# Mutations in an antibody Fv directed at a JAB domain protein

The starting design was an antibody Fv modelled against a JAB domain-containing protein from an uncultured Duncaniella species. The target sequence may represent a single domain of that protein.

Target: MKSYNIPIVKMIYVSDNYDMPQLKCSKDAFKAFRNSYDDGEIGMQEFFKVAYLNRANKLIGIHTVSIGGTASTVVDIKILLSGALTAKAESIMLCHNHPSGNRRPSCMDDNLTKKIVSAAALFEMKVLDHIIITPDPKAYYSYADEGKI

Starting design: VH: DVQLQESGPSLVKPSQTLSLTCSVTGDLSAVLYISWIRKFPGNRLEYMGYVTLEGITFYNPSLKSRISITRDTSKNQYYLDLNSVTTEDTATYYCANSSFRYWGQGTLVTVSA VL: DIVLTQSPATLSVTPGNSVSLSCRASQSIRKDLHWYQQKSHESPRLLIKYALWLFSGIPSRFRGRGRGTRFRLSINSVETEDFGMYFCQQVRQLPYTFGGGTKLEIK

A model of the two together, with the target as the first chain:
Amino acid sequence: MKSYNIPIVKMIYVSDNYDMPQLKCSKDAFKAFRNSYDDGEIGMQEFFKVAYLNRANKLIGIHTVSIGGTASTVVDIKILLSGALTAKAESIMLCHNHPSGNRRPSCMDDNLTKKIVSAAALFEMKVLDHIIITPDPKAYYSYADEGKI
Amino acid sequence: DVQLQESGPSLVKPSQTLSLTCSVTGDLSAVLYISWIRKFPGNRLEYMGYVTLEGITFYNPSLKSRISITRDTSKNQYYLDLNSVTTEDTATYYCANSSFRYWGQGTLVTVSA
Amino acid sequence: DIVLTQSPATLSVTPGNSVSLSCRASQSIRKDLHWYQQKSHESPRLLIKYALWLFSGIPSRFRGRGRGTRFRLSINSVETEDFGMYFCQQVRQLPYTFGGGTKLEIK
Repeated sequence: MKSYNIPIVKMIYVSDNYDMPQLKCSKDAFKAFRNSYDDGEIGMQEFFKVAYLNRANKLIGIHTVSIGGTASTVVDIKILLSGALTAKAESIMLCHNHPSGNRRPSCMDDNLTKKIVSAAALFEMKVLDHIIITPDPKAYYSYADEGKI
Repeated sequence: DVQLQESGPSLVKPSQTLSLTCSVTGDLSAVLYISWIRKFPGNRLEYMGYVTLEGITFYNPSLKSRISITRDTSKNQYYLDLNSVTTEDTATYYCANSSFRYWGQGTLVTVSA
Repeated sequence: DIVLTQSPATLSVTPGNSVSLSCRASQSIRKDLHWYQQKSHESPRLLIKYALWLFSGIPSRFRGRGRGTRFRLSINSVETEDFGMYFCQQVRQLPYTFGGGTKLEIK
């Protein structure tokens, strides 16, 4: 019988930028998320993004969890949380865009947000906000500002 | 926006049951559960408990079996009952939403013979 | 229950000066601390959630800091509208608990 090599799993986080901004409010979150989009893509299709924050609320990184076309987008909470755990995030923030320009969250957005908050709480992570952006560069909706989280 | 408003009697006699109502209007999606908090004379705040939309409760152990928090989702009303009150239950009573973003105005309840 | 100790009990300040209010927890609450302002005959007003996150509509002169057992609320260049009671609240563990408050008053 030949021997087997046992698979090894390692978790690695790599960054070449150690001077990331501290996010202190929903406006800071909005600016950070908006800067993570390429030109024109906010109006084209839906993206679901997660910002990972350390203990000092400094941005560790932004992860695009899903990209939708004209069809509905499914957010995989397992992928979202695995990214947060790998980055050792203390807190996270959520963002998605509405290409239509409607800032209001849908019932499905609300249900997804609730699930993510509940799942993150099991790992002692806080969801500080969920931002909805539109093609309008000045407008956003904040779940935290509206008292929903 | 969400509006919360407490209502009920301002004077209750010792040994009776204190009963308060929290009425909720506006954007109900900001309400996952309602908490009751009271503020004693001398500015001490006490978290009393909560009830979820599904009827799941938490009660502060300091209140033991004296407290009951219920709701009527069809009326968007939440109820606090505190049994066997004493003068030490004199306080301003507040309801607040799950994020503590929205609070009622508070209602002062005096327990006096 | 987790005990929160606020100090000082009263803080007298001239408008324009800066102040720092302290809240100490009896055990680690990580960052699970909220700060409130309450003026006479008003409901508590949420200022800062989770130790650092400034709530929408609160002036930027307010700043929270701390983690674990030691927390501070700073008010840079106090304005006359800032006078009143300030409370901390832990949201780490049920029952949630509040500090005894700090009264900020005009000198």

Residues are numbered sequentially along each chain, not by an antibody scheme, and binder residues carry the prefix VH or VL. All structures and effects on binding came from prediction, and none was measured in a laboratory.

CDR-L2 lay across target L23, K24, C25, M93 and L128. Beside it, VL R30 formed salt bridges with target E90 and E124, VL D32 with target K126, and VL R92 with target E124. VH mainly engaged the target's C-terminal end, where CDR-H3 hydrogen-bonded to the backbone of D145, E146 and G147. Each variant was made from, and compared with, the best design so far, called the working design.

## VL K31R

VL K31, in CDR-L1, hydrogen-bonded to target S91 and rested against target K126. Replacing it with arginine was predicted to leave binding about the same, and lysine was retained. Arginine bonded to target N57 as well as S91 but no longer packed against K126, so the changes may have offset each other.

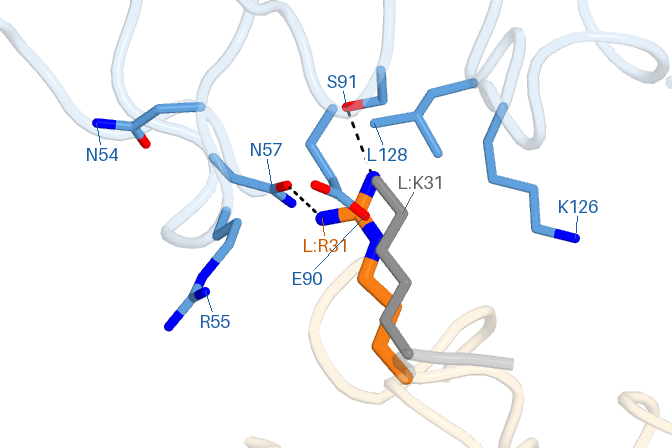
VL K31R near target N57, S91 and K126, with the old side chain in gray, the new one in orange and target residues in blue. Throughout, dashed lines are the polar contacts of just the one model drawn; a bond that most other predictions lack is treated as absent in the text.

## VH D27N

VH D27, in CDR-H1, only grazed target K148. Its mutation to asparagine brought a large predicted loss and was discarded. The variant could not be placed on the target with confidence, so its contacts were unknown. Removing a negative charge near a lysine may have mattered, but the faint original contact did not explain so large an effect.

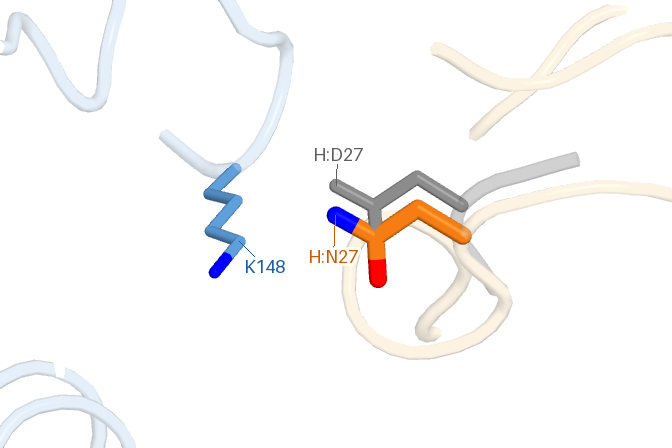
VH D27N, shown with target K148.

## VL W53Y

VL W53, in CDR-L2, lay against target L23, K24, C25, M93 and L128. Tyrosine here was predicted to boost binding, and this variant became the working design.

The smaller ring kept contact with target K24, C25 and M93, gave up L23 and L128, and reached D129. It also hydrogen-bonded to target D129 and the backbone of target S26. The site probably suited a ring with a hydroxyl, which could cover nonpolar surface while pairing with polar groups at its edge. Nearby, VL S56 exchanged its hydrogen bond to target D145 for one involving the backbone.

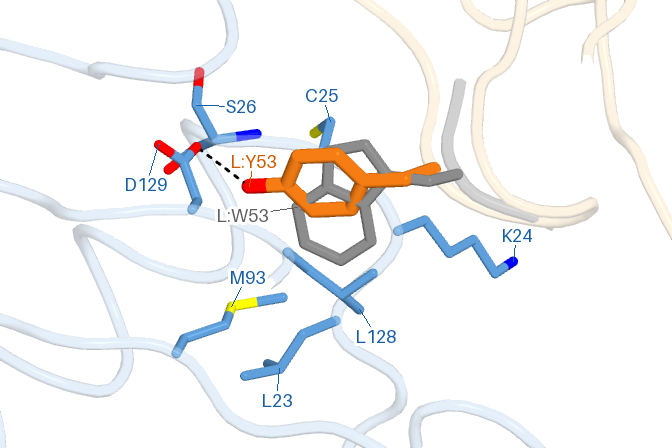
VL W53Y among target K24, C25, S26, M93 and D129.

## VL F55L

Further along CDR-L2, VL F55 packed against target D145. The change to leucine was computed to be favorable and was carried forward with VL W53Y. Leucine sat against target A144 instead, and VL S56 recovered its earlier hydrogen bond to target D145. An alanine methyl group is a more natural partner for a hydrophobic side chain than an aspartate, and removing the ring may also have left room for the neighboring serine.

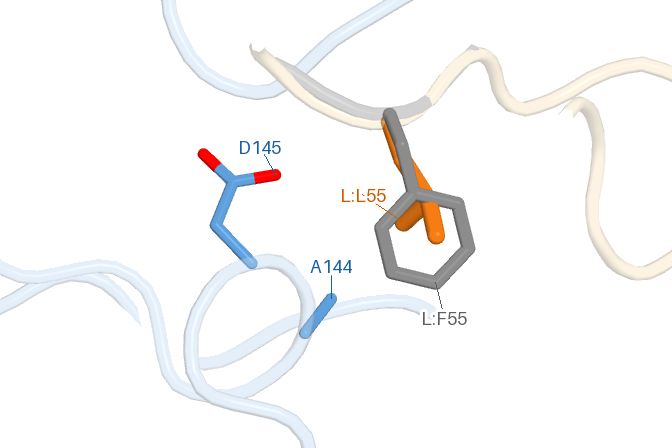
VL F55L beside target A144 and D145.

## VH S99T

VH S99, in CDR-H3, touched target G147 and hydrogen-bonded to its backbone. Threonine made no appreciable difference to predicted binding and was not adopted. It preserved those interactions and added contact with target I149, while VH A30 lost its packing against target K148. The hydroxyl apparently served the same purpose in either residue.

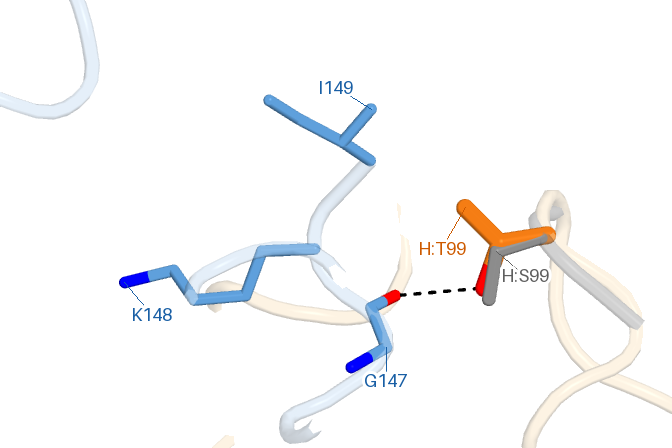
VH S99T with target G147, K148 and I149.

## VH T52R

VH T52, in CDR-H2, had no consistent contact with the target. Mutation to arginine was computed to be neutral, leaving the working design unchanged. The longer, charged side chain found no stable partner either, probably because this position lay too far from the target.

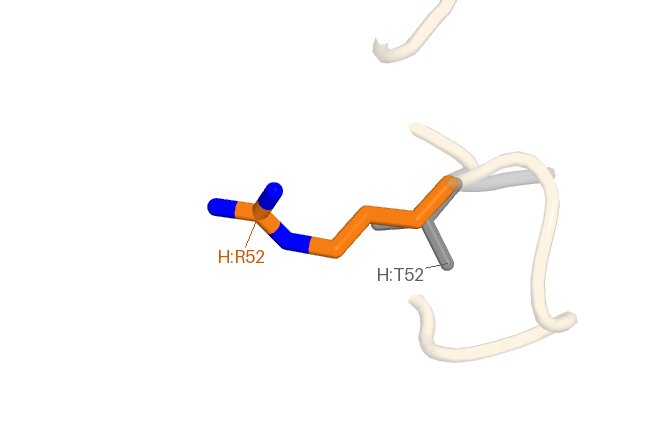
VH T52R, with no target residue near enough to be drawn.

## VL L55I

VL L55, which rested on target A144, was changed to its isomer isoleucine. This was predicted to diminish binding, so leucine stayed. Isoleucine only brushed target A144 and D145, and VL S56 lost a hydrogen bond to target D145, although VL Y53 gained contact with target A144. Branching closer to the backbone may have prevented the side chain from filling the space that leucine occupied.

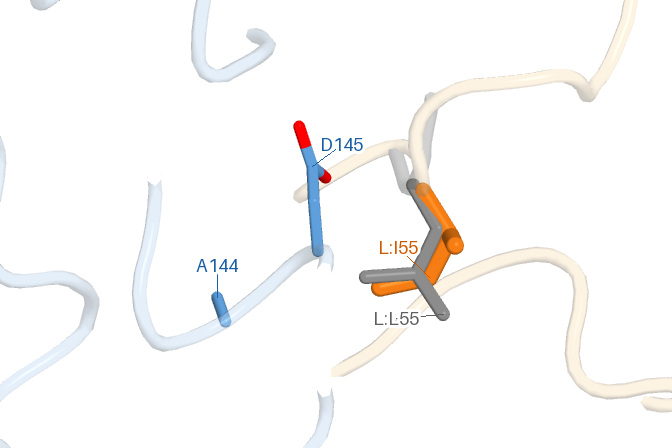
VL L55I next to target A144 and D145.

## VH A30H

In CDR-H1, VH A30 packed against target K148. Histidine at this position gave a predicted loss and was set aside. It touched target G147 and K148 and hydrogen-bonded to the backbone of target E146, while VL Y53 gained contact with target A144. These added contacts did not account for the result, though crowding or the cost of burying a polar ring might have contributed.

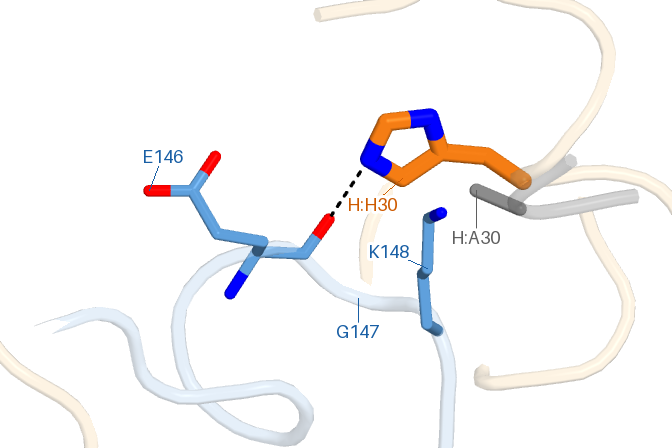
VH A30H alongside target E146, G147 and K148.

## VL L55Y

This variant placed tyrosine where VL L55 met target A144. The mutation was computed to be unfavorable, and leucine was again retained. Tyrosine packed against target A144 and D145, and VL K49 gained a hydrogen bond to the backbone of target L128. Since phenylalanine had also fared worse than leucine, an aromatic ring beside target D145 appeared to be a poor fit.

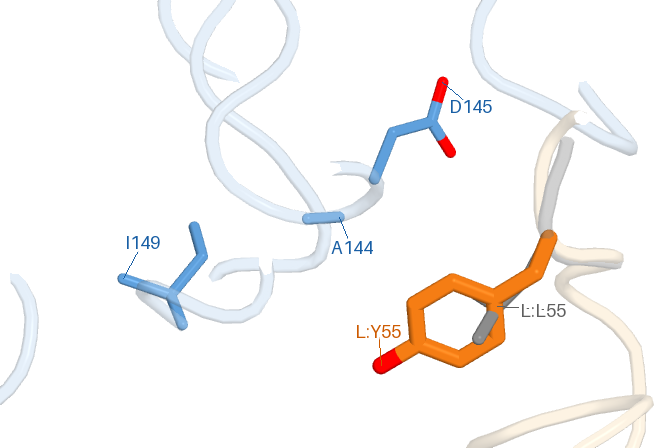
VL L55Y with target A144, D145 and I149.

## VL R92T

VL R92, in CDR-L3, formed a salt bridge with target E124. Predicted binding held steady when threonine replaced it, and the working design kept arginine. Threonine made no lasting target contact. The bridge may have been worth little because VL R30 also paired with that glutamate.

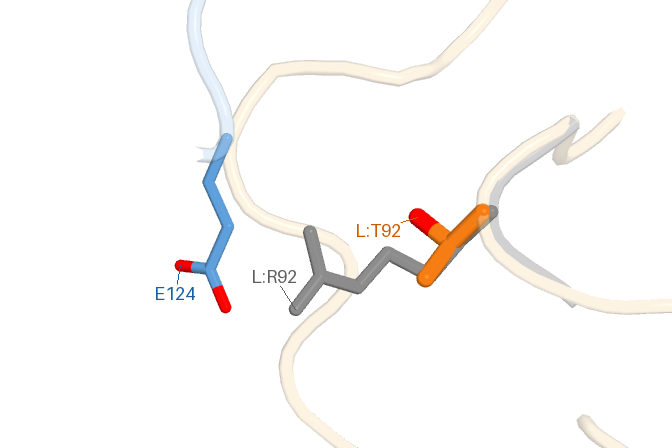
VL R92T, shown with target E124.

## VL R92Q

The same VL arginine, paired with target E124, was next changed to glutamine, which is polar but uncharged. There was neither a predicted gain nor a loss, and the mutation was not kept. Although longer than threonine, glutamine also failed to engage the target consistently, again suggesting that the salt bridge was dispensable.

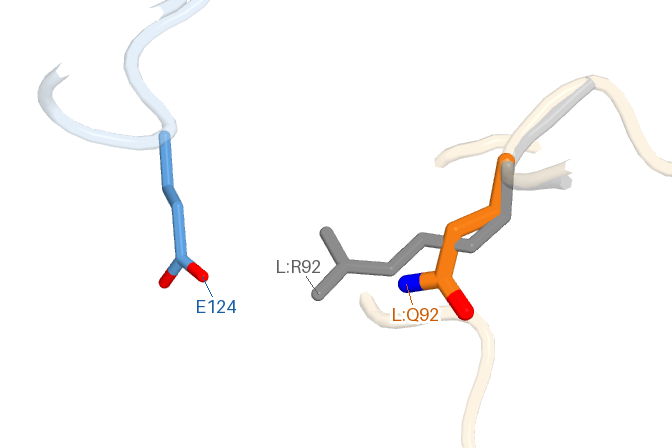
VL R92Q in relation to target E124.

## VH Y102L

VH Y102, in CDR-H3, lay against target E146 and hydrogen-bonded to its backbone. Leucine was computed to bind about equally well, and tyrosine remained in place. The leucine had no persistent target contact, and VL S56 lost a hydrogen bond to target D145. The contacts did not show why these losses were tolerated.

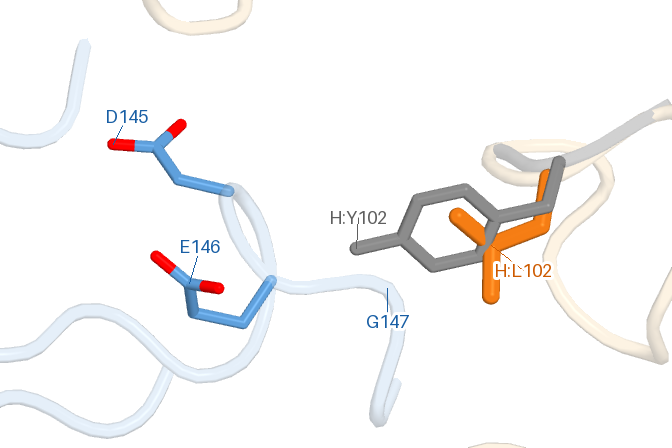
VH Y102L near target D145, E146 and G147.

## VL L54W

VL L54, in CDR-L2, was joined to target K24 by a hydrogen bond between their backbones. Introducing tryptophan was predicted to diminish binding, and the variant was dropped. The bond survived, and the indole added packing against target K24 and C25. No lost contact explained the outcome, but the bulky ring may have strained the fit of the loop.

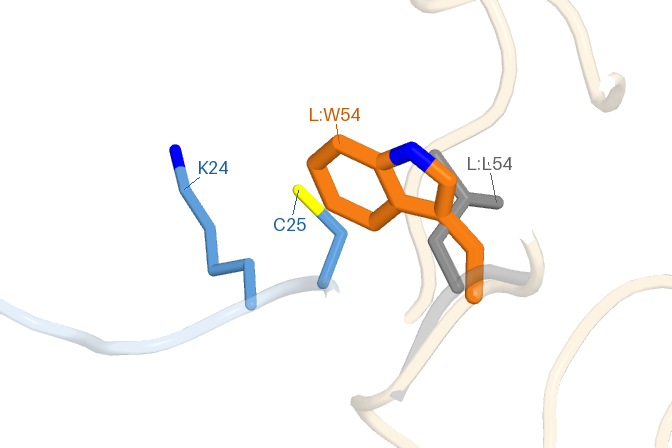
VL L54W beside target K24 and C25.

## VL R30K

VL R30, in CDR-L1, formed salt bridges with target E90 and E124. With lysine in its place, predicted binding was essentially unchanged, as was the working design. Lysine kept the bridge to target E124 but not the one to E90. A positive charge near these acids may have been sufficient without arginine's broader reach.

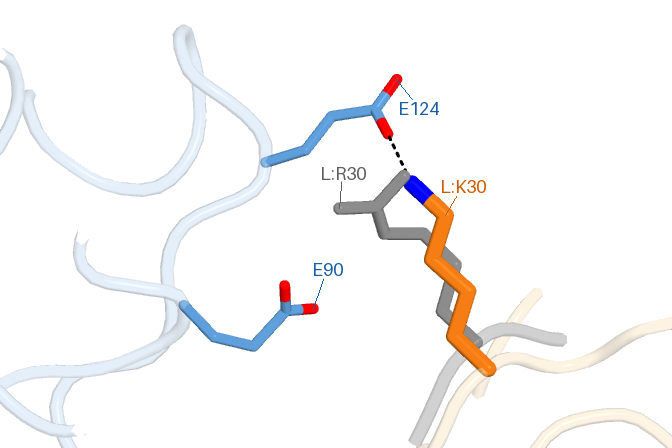
VL R30K with target E90 and E124.

## VL R92L

VL R92, the CDR-L3 partner of target E124, was replaced with hydrophobic leucine. The computed effect was neutral, so the mutation was not carried forward. Leucine had no regular contact with the target, and a salt bridge appeared elsewhere between VH D27 and target R104. Threonine and glutamine had been tolerated without that new bridge, so the simplest inference was that this position contributed little.

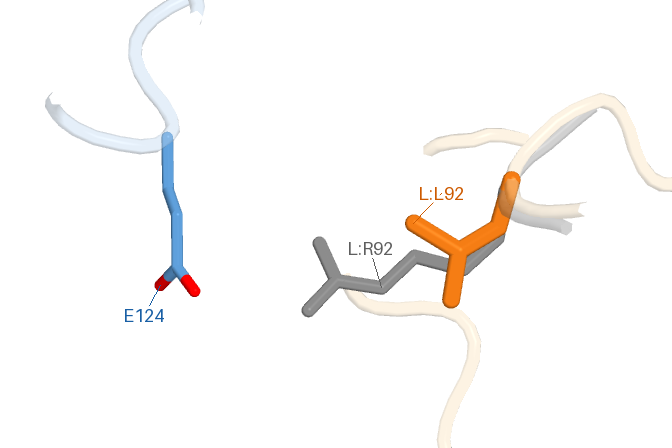
VL R92L, drawn with target E124.

## VL Y53W

VL Y53 packed against target K24, C25, M93 and D129 and hydrogen-bonded to D129 and the S26 backbone. Restoring tryptophan, now in the presence of VL L55, produced a large predicted loss, and tyrosine was kept.

Tryptophan covered target L23, K24, C25, A29, M93 and L128 but lacked tyrosine's hydrogen bonds. Other contacts also disappeared: VL L55 with target A144, VH A30 with target K148, and a hydrogen bond from VL S56 to target D145. The larger ring may have shifted the Fv relative to the target's C-terminal end, undoing the fit of VL L55 as well.

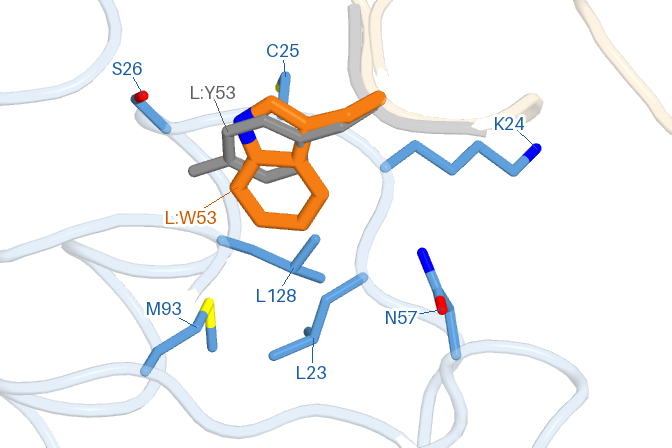
VL Y53W among target L23, K24, C25, S26, M93 and L128.

## The final design and what the target favors

The best design carried VL W53Y and VL F55L, with VH unchanged. It showed a large predicted gain over the starting design, and its interface was modelled with confidence.

Final design: VH: DVQLQESGPSLVKPSQTLSLTCSVTGDLSAVLYISWIRKFPGNRLEYMGYVTLEGITFYNPSLKSRISITRDTSKNQYYLDLNSVTTEDTATYYCANSSFRYWGQGTLVTVSA VL: DIVLTQSPATLSVTPGNSVSLSCRASQSIRKDLHWYQQKSHESPRLLIKYALYLLSGIPSRFRGRGRGTRFRLSINSVETEDFGMYFCQQVRQLPYTFGGGTKLEIK

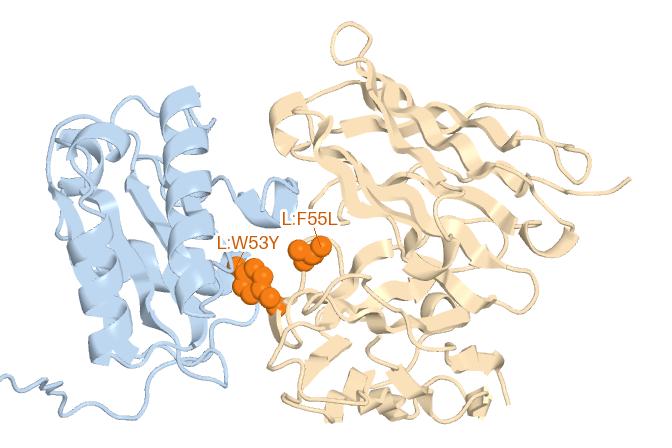
The final complex, with the target in pale blue, the binder in pale orange and the side chains of VL Y53 and VL L55 as orange spheres.

The predictions favored a closely fitted CDR-L2. At VL 53 they preferred tyrosine to tryptophan, probably because it combined packing on target K24, C25 and M93 with hydrogen bonds to target S26 and D129. At VL 55 they preferred leucine against target A144 over isoleucine, phenylalanine or tyrosine. Between these positions, VL L54 bonded through its backbone and fared better than tryptophan.

Around this loop, CDR-H3 held the target's C-terminal backbone, with serine or threonine serving at VH 99, and CDR-L1 supplied complementary charges, with lysine or arginine accepted at VL 30 and VL 31. VL 92, VH 52 and VH 102 tolerated the replacements tried. The predictions argued for keeping the acidic VH D27 and the small VH A30, and against adding bulk merely to gain contact: larger rings at VH 30, VL 54 and VL 55 all touched more of the target, yet each was computed to be unfavorable.